Client: My target is an archaeal aspartate carbamoyltransferase regulatory chain: MEEDKLKVRKIESGTVIDHIPAGRALTVLKILGISEGTDATVSLLMNVPSKKYGKKDIVKVESRRLDEKEVDQIALTAPEATINEIRNFEVEKKRDVELPDKVEGIVSCSTPSCITNSGEPVSPTFDVVERSPLKLRCRYCERITRGKEVLEQLRG

The starting design is a 67-residue minibinder: QDDERLLEEVEEYFKKLKYFLVYVKDDDNYTVIYFVNKNGTTATIIFDRDGDGGPFRFVVVVTSRRR

Backbone model:
Amino acid sequence: MEEDKLKVRKIESGTVIDHIPAGRALTVLKILGISEGTDATVSLLMNVPSKKYGKKDIVKVESRRLDEKEVDQIALTAPEATINEIRNFEVEKKRDVELPDKVEGIVSCSTPSCITNSGEPVSPTFDVVERSPLKLRCRYCERITRGKEVLEQLRG
Amino acid sequence: QDDERLLEEVEEYFKKLKYFLVYVKDDDNYTVIYFVNKNGTTATIIFDRDGDGGPFRFVVVVTSRRR
């Protein structure tokens, strides 16, 4: 019945991001932009036992929905994650993250001479050429950026 | 993969964000670390030790004190 390990309380409303690969919750926390503070409680549960995956991370954000850019960043970080929108302590809506075919303004190109790194008002834009393992191709210089580098950039 | 290394990464994350350590409570089952930044935002980290090298758990409590 209980005797679970420490549990974060159920939230009345907000968003629960489940099925984050173990070790990546800090990156999700950074995506949520809490560096200066926020009006919401954010809870991270790391290395949670998972019957299906062994171990996972979970992020709970009270009183907040995620915008499309945040969801795209989460999809780059945790491509199998689910987003659960909570209202009145119950899951109101559940969806899988989905990485779009084009990623813009989120990942920097690794080619130093790329126009997107020159200070010009050109946003780095990538085509998603492979999702697992993740491979992005820069639309300007065609350099391939791989999942490990994407995660490193998103971690900071 | 190393649970202690993961805890160190979490602590380092908040230190880089200019959070300051307020206190640490450490007992047989849990370590609780309490950070605060200049805006009064708090981050509470709870590490479940359980003695078996079990899963980490932590909570970041971010507050905006309504006045």

How does it sit?

Consultant: The structures and outcomes I describe are all computed by a prediction model, and real binding may differ. The binder's first helix lays Leu6 against target Met46, and Val10 and Tyr13 against target Leu26, while Asp3 hydrogen-bonds to target Asn47. On its fourth strand, Phe58 meets target Met46 and Val59 meets target Val8. Binder Tyr30 and Ile46 contact the target's own Leu6.

Client: What happens with G53P and F58L?

Consultant: Predicted affinity rises sharply, and this variant becomes the incumbent, the design to beat and build on. Binder Leu58 keeps the contact with target Met46 and adds a backbone hydrogen bond to it, so the smaller side chain may let the strands pair more closely. Loop position 53 makes no lasting target contact either way, but proline could stiffen it, so the credit is unresolved.

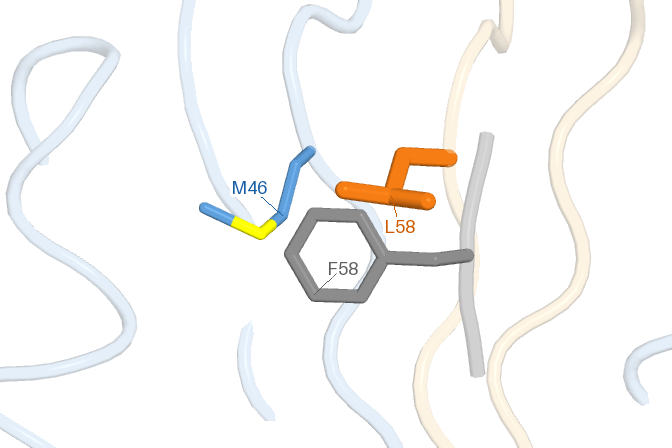
F58L beside target Met46, the old binder overlaid on the new pose, with the old side chain gray, the new one orange and target residues blue. Throughout, dashed lines are the polar contacts of just the one model drawn; the text goes by what most predictions agree on, which may be fewer bonds.

Client: And V10E, G54E, S64Q and R66V?

Consultant: They are strongly disfavored by the calculation, which cannot place the binder reliably. In the incumbent, binder Val10 lies against target Leu26 and Met46, Ser64 hydrogen-bonds to target Thr38 and Ala40, and Arg66 forms a salt bridge with target Asp39. Putting charge on a hydrophobic patch and removing that bridge are both plausible costs.

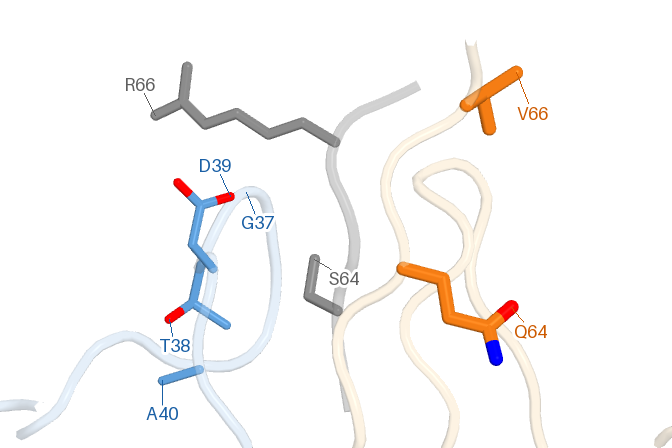
S64Q and R66V overlaid on the earlier pose, near target Thr38, Asp39 and Ala40.

Client: What about L6I with F56M?

Consultant: Predicted affinity falls. Binder Ile6 still meets target Met46 and adds Asn47, while Met56 only grazes those residues, as phenylalanine does. The contacts don't explain the drop.

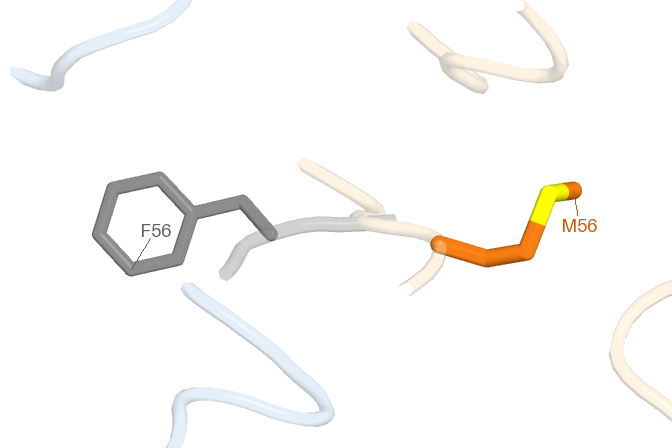
F56M, with the old binder overlaid on the new pose.

Client: How do D48R, P55K, F56I and V62I fare?

Consultant: This variant is predicted to bind better and becomes the incumbent. On the binder, Arg48 rests against target Leu6, which aspartate only brushes, and Ile56 finds target Val48. Ile62 trades target Ile34 for Leu29 while keeping its backbone bond to Val42. Lys55 loosens the contact with target Pro49. Elsewhere, binder Tyr13 gains hydrogen bonds to target Leu26 and Ser35, though Val10 leaves Leu26. Improved hydrophobic packing may be responsible, but no single change can take the credit.

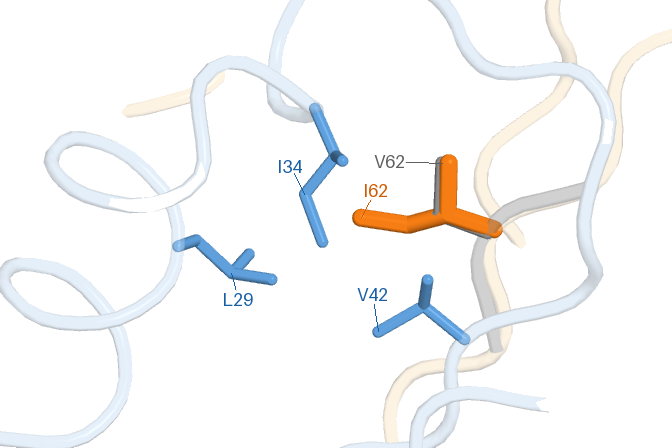
V62I among target Leu29, Ile34 and Val42.

Client: Suppose we make V10I, K16E, L17K and S64L.

Consultant: Predicted affinity decreases, and the binder sits differently. Its Ile10 reaches target Leu26 as well as Met46, Glu16 skims target Glu36, and Lys17 moves from target Ser35 to Ile34. Leu64 lacks serine's hydroxyl and loses the bond to target Thr38. With the whole pose altered, these are hard to weigh separately.

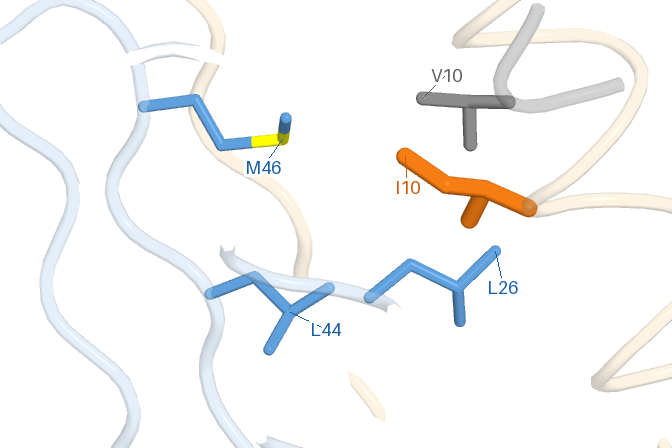
V10I with target Leu26, Leu44 and Met46.

Client: What comes of N37R, T41N, I62Q and S64L?

Consultant: The calculation disfavors them, and the pose shifts. Binder Arg37 and Asn41 swap hydrogen bonds with target Glu36 for bonds with Ser35 and Asp39. Gln62 leaves target Leu29 for Arg9 and Ser43, and Leu64 again loses target Thr38. The new polar contacts apparently fail to replace what is lost, including binder Tyr13's hydrogen bonds.

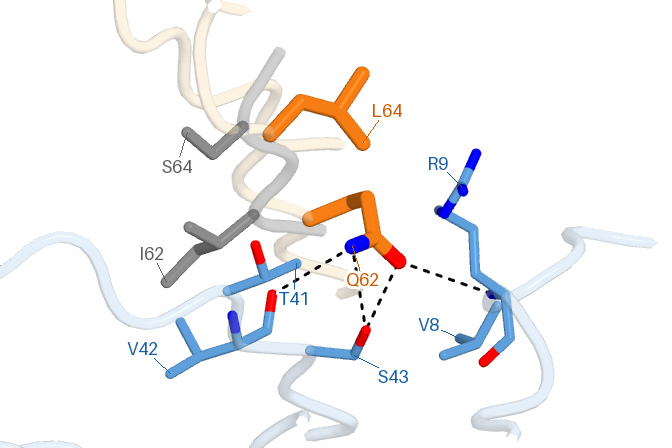
I62Q and S64L near target Arg9, Thr41, Val42 and Ser43, with the old binder overlaid on the new pose.

Client: And T41I with L58F?

Consultant: Predicted affinity falls steeply. Binder Ile41 stays against target Gly37 but has no hydroxyl to bond to the backbone of Glu36. Phe58 keeps both the packing and the backbone bond with target Met46, yet binder Leu6 loses target Asn47 and Tyr13 loses its bond to target Leu26. The ring may be nudging the helix.

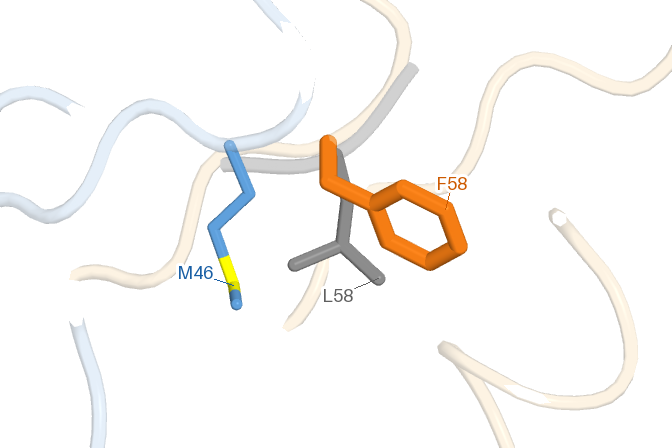
L58F beside target Met46.

Client: How about V10M and D27E?

Consultant: That pair is predicted to bind much worse. Binder Met10 contacts target Leu26 instead of Met46, and Glu27 loses aspartate's salt bridge with target Lys5. The charge at 27 is unchanged, which suggests that side-chain length matters to the bridge.

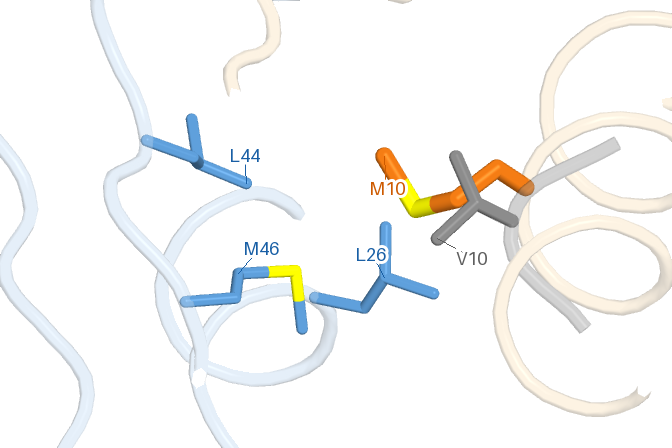
V10M with target Leu26, Leu44 and Met46.

Client: What do D3Y and V61T do?

Consultant: Predicted affinity decreases markedly. Binder Tyr3 loses aspartate's light touch on target Asn47, while Thr61, like valine, only skims the target around Thr41. The pose shifts, parting binder Val10 from target Met46. Neither original residue makes a firm contact, so the effect may be indirect.

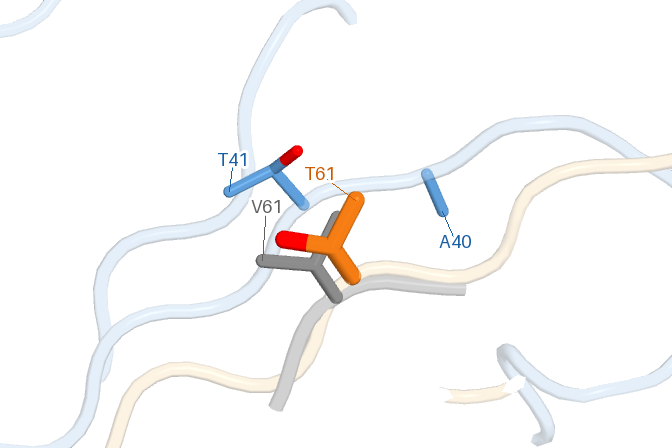
V61T near target Ala40 and Thr41, with the old binder overlaid on the new pose.

Client: And K55E with V60T?

Consultant: The variant is disfavored and adopts another pose. Binder Val60 both lies against target Leu44 and pairs with its backbone, whereas Thr60 does neither. Threonine has nearly valine's shape, so its polarity is a reasonable suspect. However, the charge reversal at binder position 55, which loses faint contacts with target Asn47 and Pro49, could contribute.

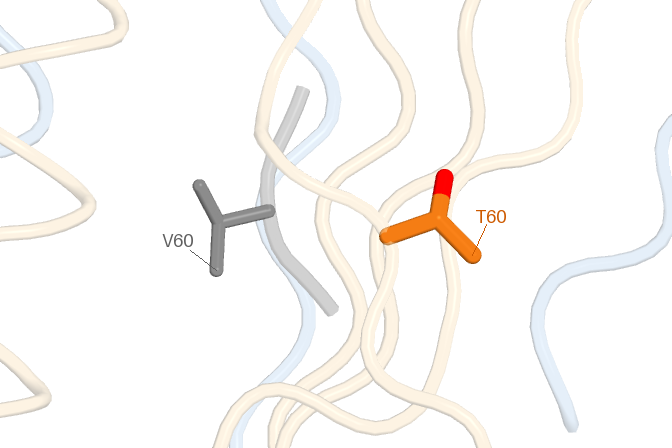
V60T, with the old binder overlaid on the new pose.

Client: What if L58F comes with R66I?

Consultant: Predicted affinity falls. Binder Phe58 again preserves the contacts with target Met46, while uncharged Ile66 cannot form the salt bridge with target Asp39. The missing bridge is the visible loss, though the ring may cost something too.

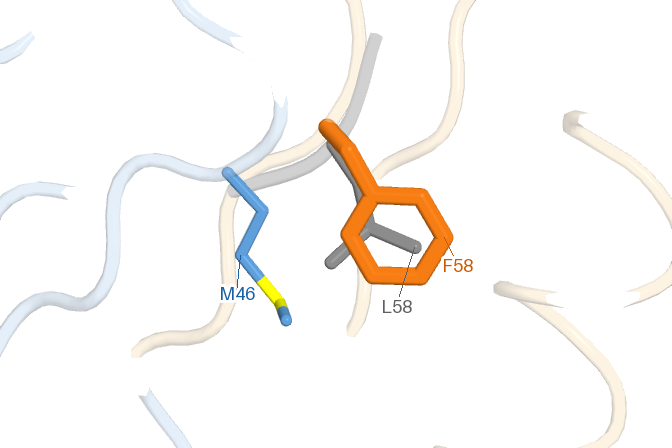
L58F next to target Met46.

Client: How do L6A, L17F, V60A and I62M turn out?

Consultant: They are predicted to bind worse, in a different pose. Binder Phe17 keeps target Ser35, but Ala6 loses target Met46 and Asn47, and Ala60 and Met62 lose their backbone bonds to target Leu44 and Val42. The alanines probably leave too little hydrophobic surface to hold the strand and helix in position.

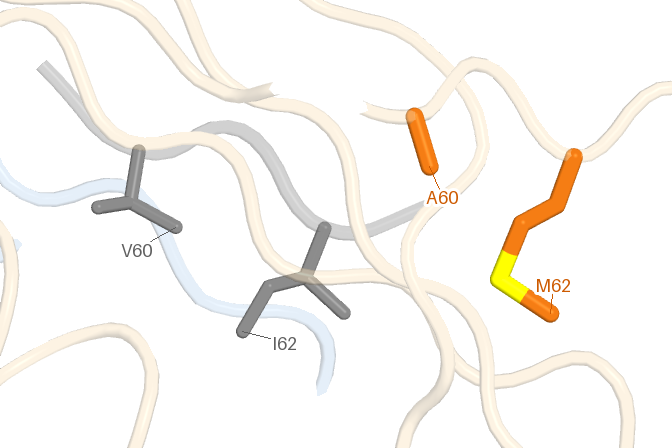
I62M and V60A, with the old binder overlaid on the new pose.

Client: What about L17V and Y19W?

Consultant: Predicted affinity is essentially unchanged, so the incumbent stays. Both new side chains still meet target Ser35, and Trp19 keeps tyrosine's hydrogen bond to its backbone. Binder Tyr13 loses its hydrogen bonds, perhaps offset by gains such as binder Asp3 bonding to target Asn47.

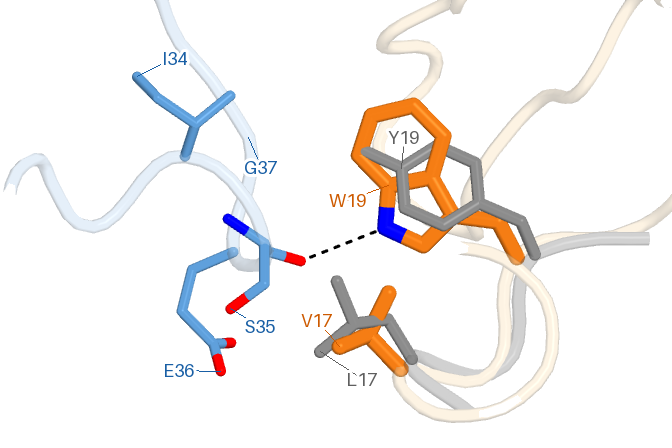
Y19W and L17V beside target Ile34, Ser35, Glu36 and Gly37.

Client: And L17I with R57F?

Consultant: The calculation disfavors this pair. Binder Ile17 holds on to target Ser35, while Phe57 trades arginine's contact with target Asn47 for Leu6, Leu45 and Val48. Those suit a hydrophobic ring, but binder Tyr13's hydrogen bonds and Asp27's salt bridge disappear, which may outweigh the gain.

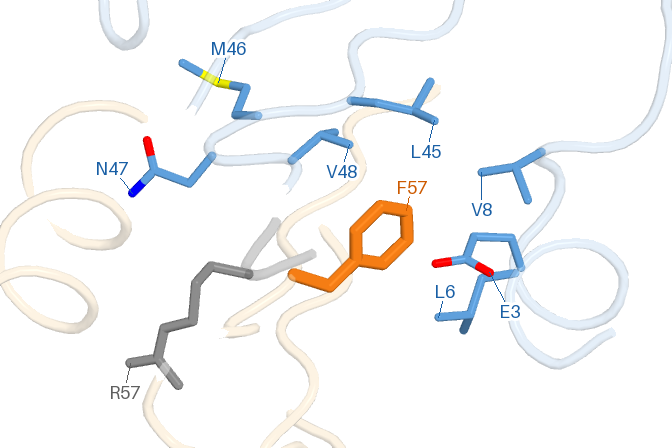
R57F among target Leu6, Leu45, Asn47 and Val48.

Client: What happens with V60L and S64P?

Consultant: Predicted affinity increases, making this the incumbent. Binder Leu60 keeps the backbone bond and packing with target Leu44, and its longer side chain may fill that hydrophobic patch better. Pro64 gives up the hydrogen bond to target Thr38 but nestles against Thr38, Asp39 and Ala40. Binder Asp3 gains a hydrogen bond to target Asn47 and a salt bridge with target Lys55. Binder Arg66 loses its bridge to target Asp39, so that bridge seems dispensable here.

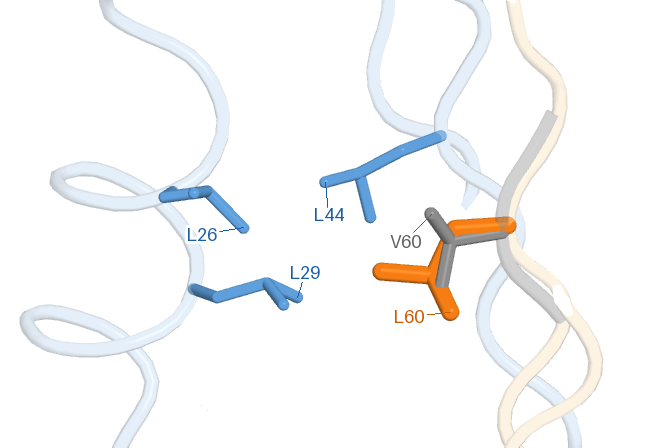
V60L with target Leu26, Leu29 and Leu44.

Client: How does Q1Y with L58M compare?

Consultant: It is predicted to bind worse. Binder Tyr1 picks up target Gly23, and Met58 keeps leucine's contacts with target Met46. However, binder Asp3 loses both its new interactions, possibly because the start of the helix is disturbed.

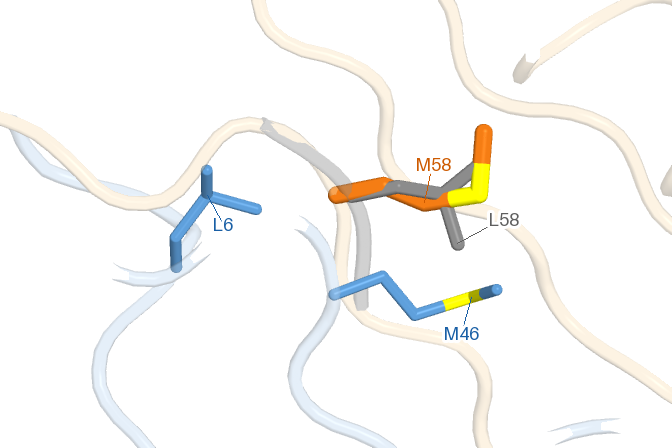
L58M near target Leu6 and Met46.

Client: And V10T, N39L, L60F and P64G?

Consultant: Predicted affinity falls a long way, and the binder takes another pose. Its Thr10 only brushes target Met46, Leu39 loses the hydrogen bond to target Glu36, Phe60 leaves target Leu44, and Gly64 leaves the target's Thr38 loop. The ring may be too bulky and glycine too flexible, but neither is tested alone.

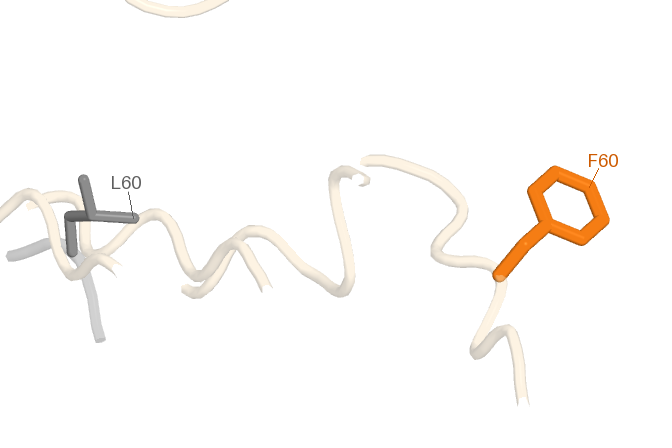
L60F, with the old binder overlaid on the new pose.

Client: What about Q1H and L58F?

Consultant: The calculation strongly disfavors them. Binder His1 just grazes target Asn47, and Phe58 retains its contacts with target Met46. The losses lie elsewhere: binder Asp3 with target Lys55, Tyr30 with target Lys5, and Ile56 with target Leu45. Every return to phenylalanine at 58 accompanies a drop, which suggests a poorer fit, although a second change is always present.

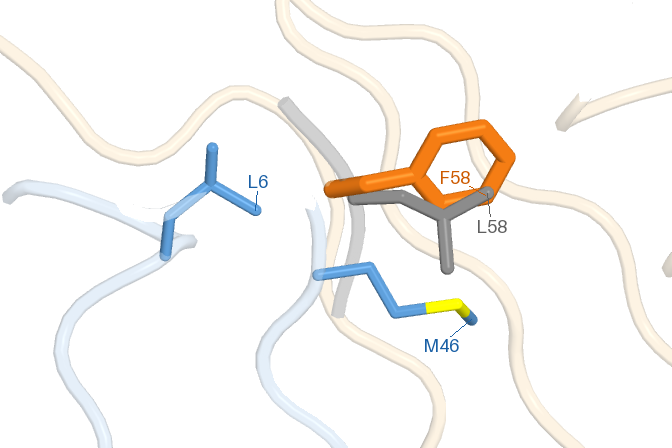
L58F near target Leu6 and Met46.

Client: And D27P, I46L, L58M and I62E?

Consultant: Predicted affinity decreases, with the binder docked differently. Its Pro27 loses the salt bridge with target Lys5, and Met58 and Glu62 come away from the target. Binder Leu46 still meets target Leu6 but now pairs with the backbone of target Leu44 and Met46, so the third strand seems to take the fourth's place. A charge facing target Leu29 could encourage that switch.

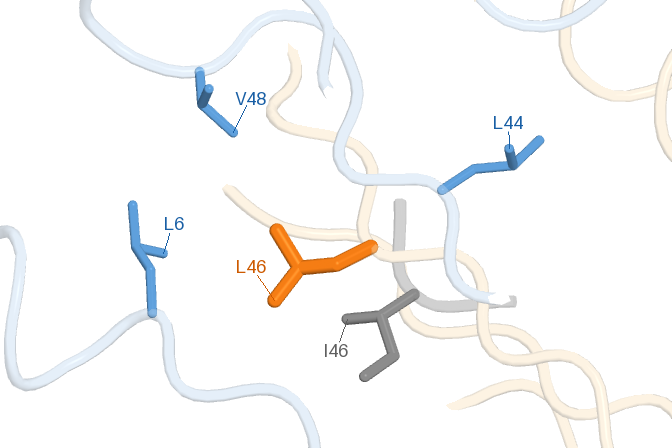
I46L near target Leu6, Leu44 and Val48, with the old binder overlaid on the new pose.

Client: Which design comes out best overall?

Consultant: The incumbent carrying D48R, G53P, P55K, F56I, F58L, V60L, V62I and S64P. It is predicted to bind far better than the start, with a confidently modelled interface: QDDERLLEEVEEYFKKLKYFLVYVKDDDNYTVIYFVNKNGTTATIIFRRDGDPGKIRLVLVITPRRR

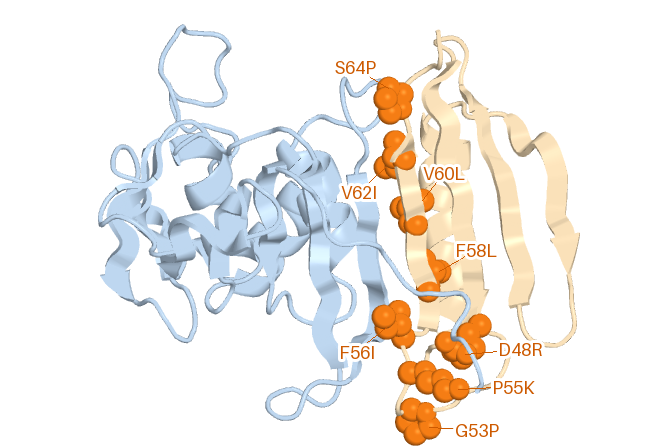
The final complex, with the target pale blue, the binder pale orange and side chains that differ from the start as orange spheres.

Client: So what does this target want from a binder?

Consultant: The predictions favor a strand that pairs with the backbone of target Val42, Leu44 and Met46 and presents medium-sized aliphatic side chains: binder Leu58, Leu60 and Ile62. Binder Ile56 and Pro64 add packing at either end. Alongside, the helix supplies Leu6 and Val10 against target Met46, and Tyr13 against target Leu26 and Leu29.

Around that core, they favor complementary charges: binder Asp3 for target Lys55, Asp27 for target Lys5, and Arg48 for target Asp4. Binder Asn37 and Asn39 supply hydrogen bonds to the backbone of target Glu36, while positions 17 and 19 seem to tolerate some hydrophobic variation.

The predictions argue against rings at binder positions 58 and 60, polar side chains at 10, 60 and 62, and trimming the core to alanine. Since the changes always come in groups, these preferences are inferences. Avoid accepting a new contact at the expense of the strand pairing, because every variant that visibly breaks it is disfavored.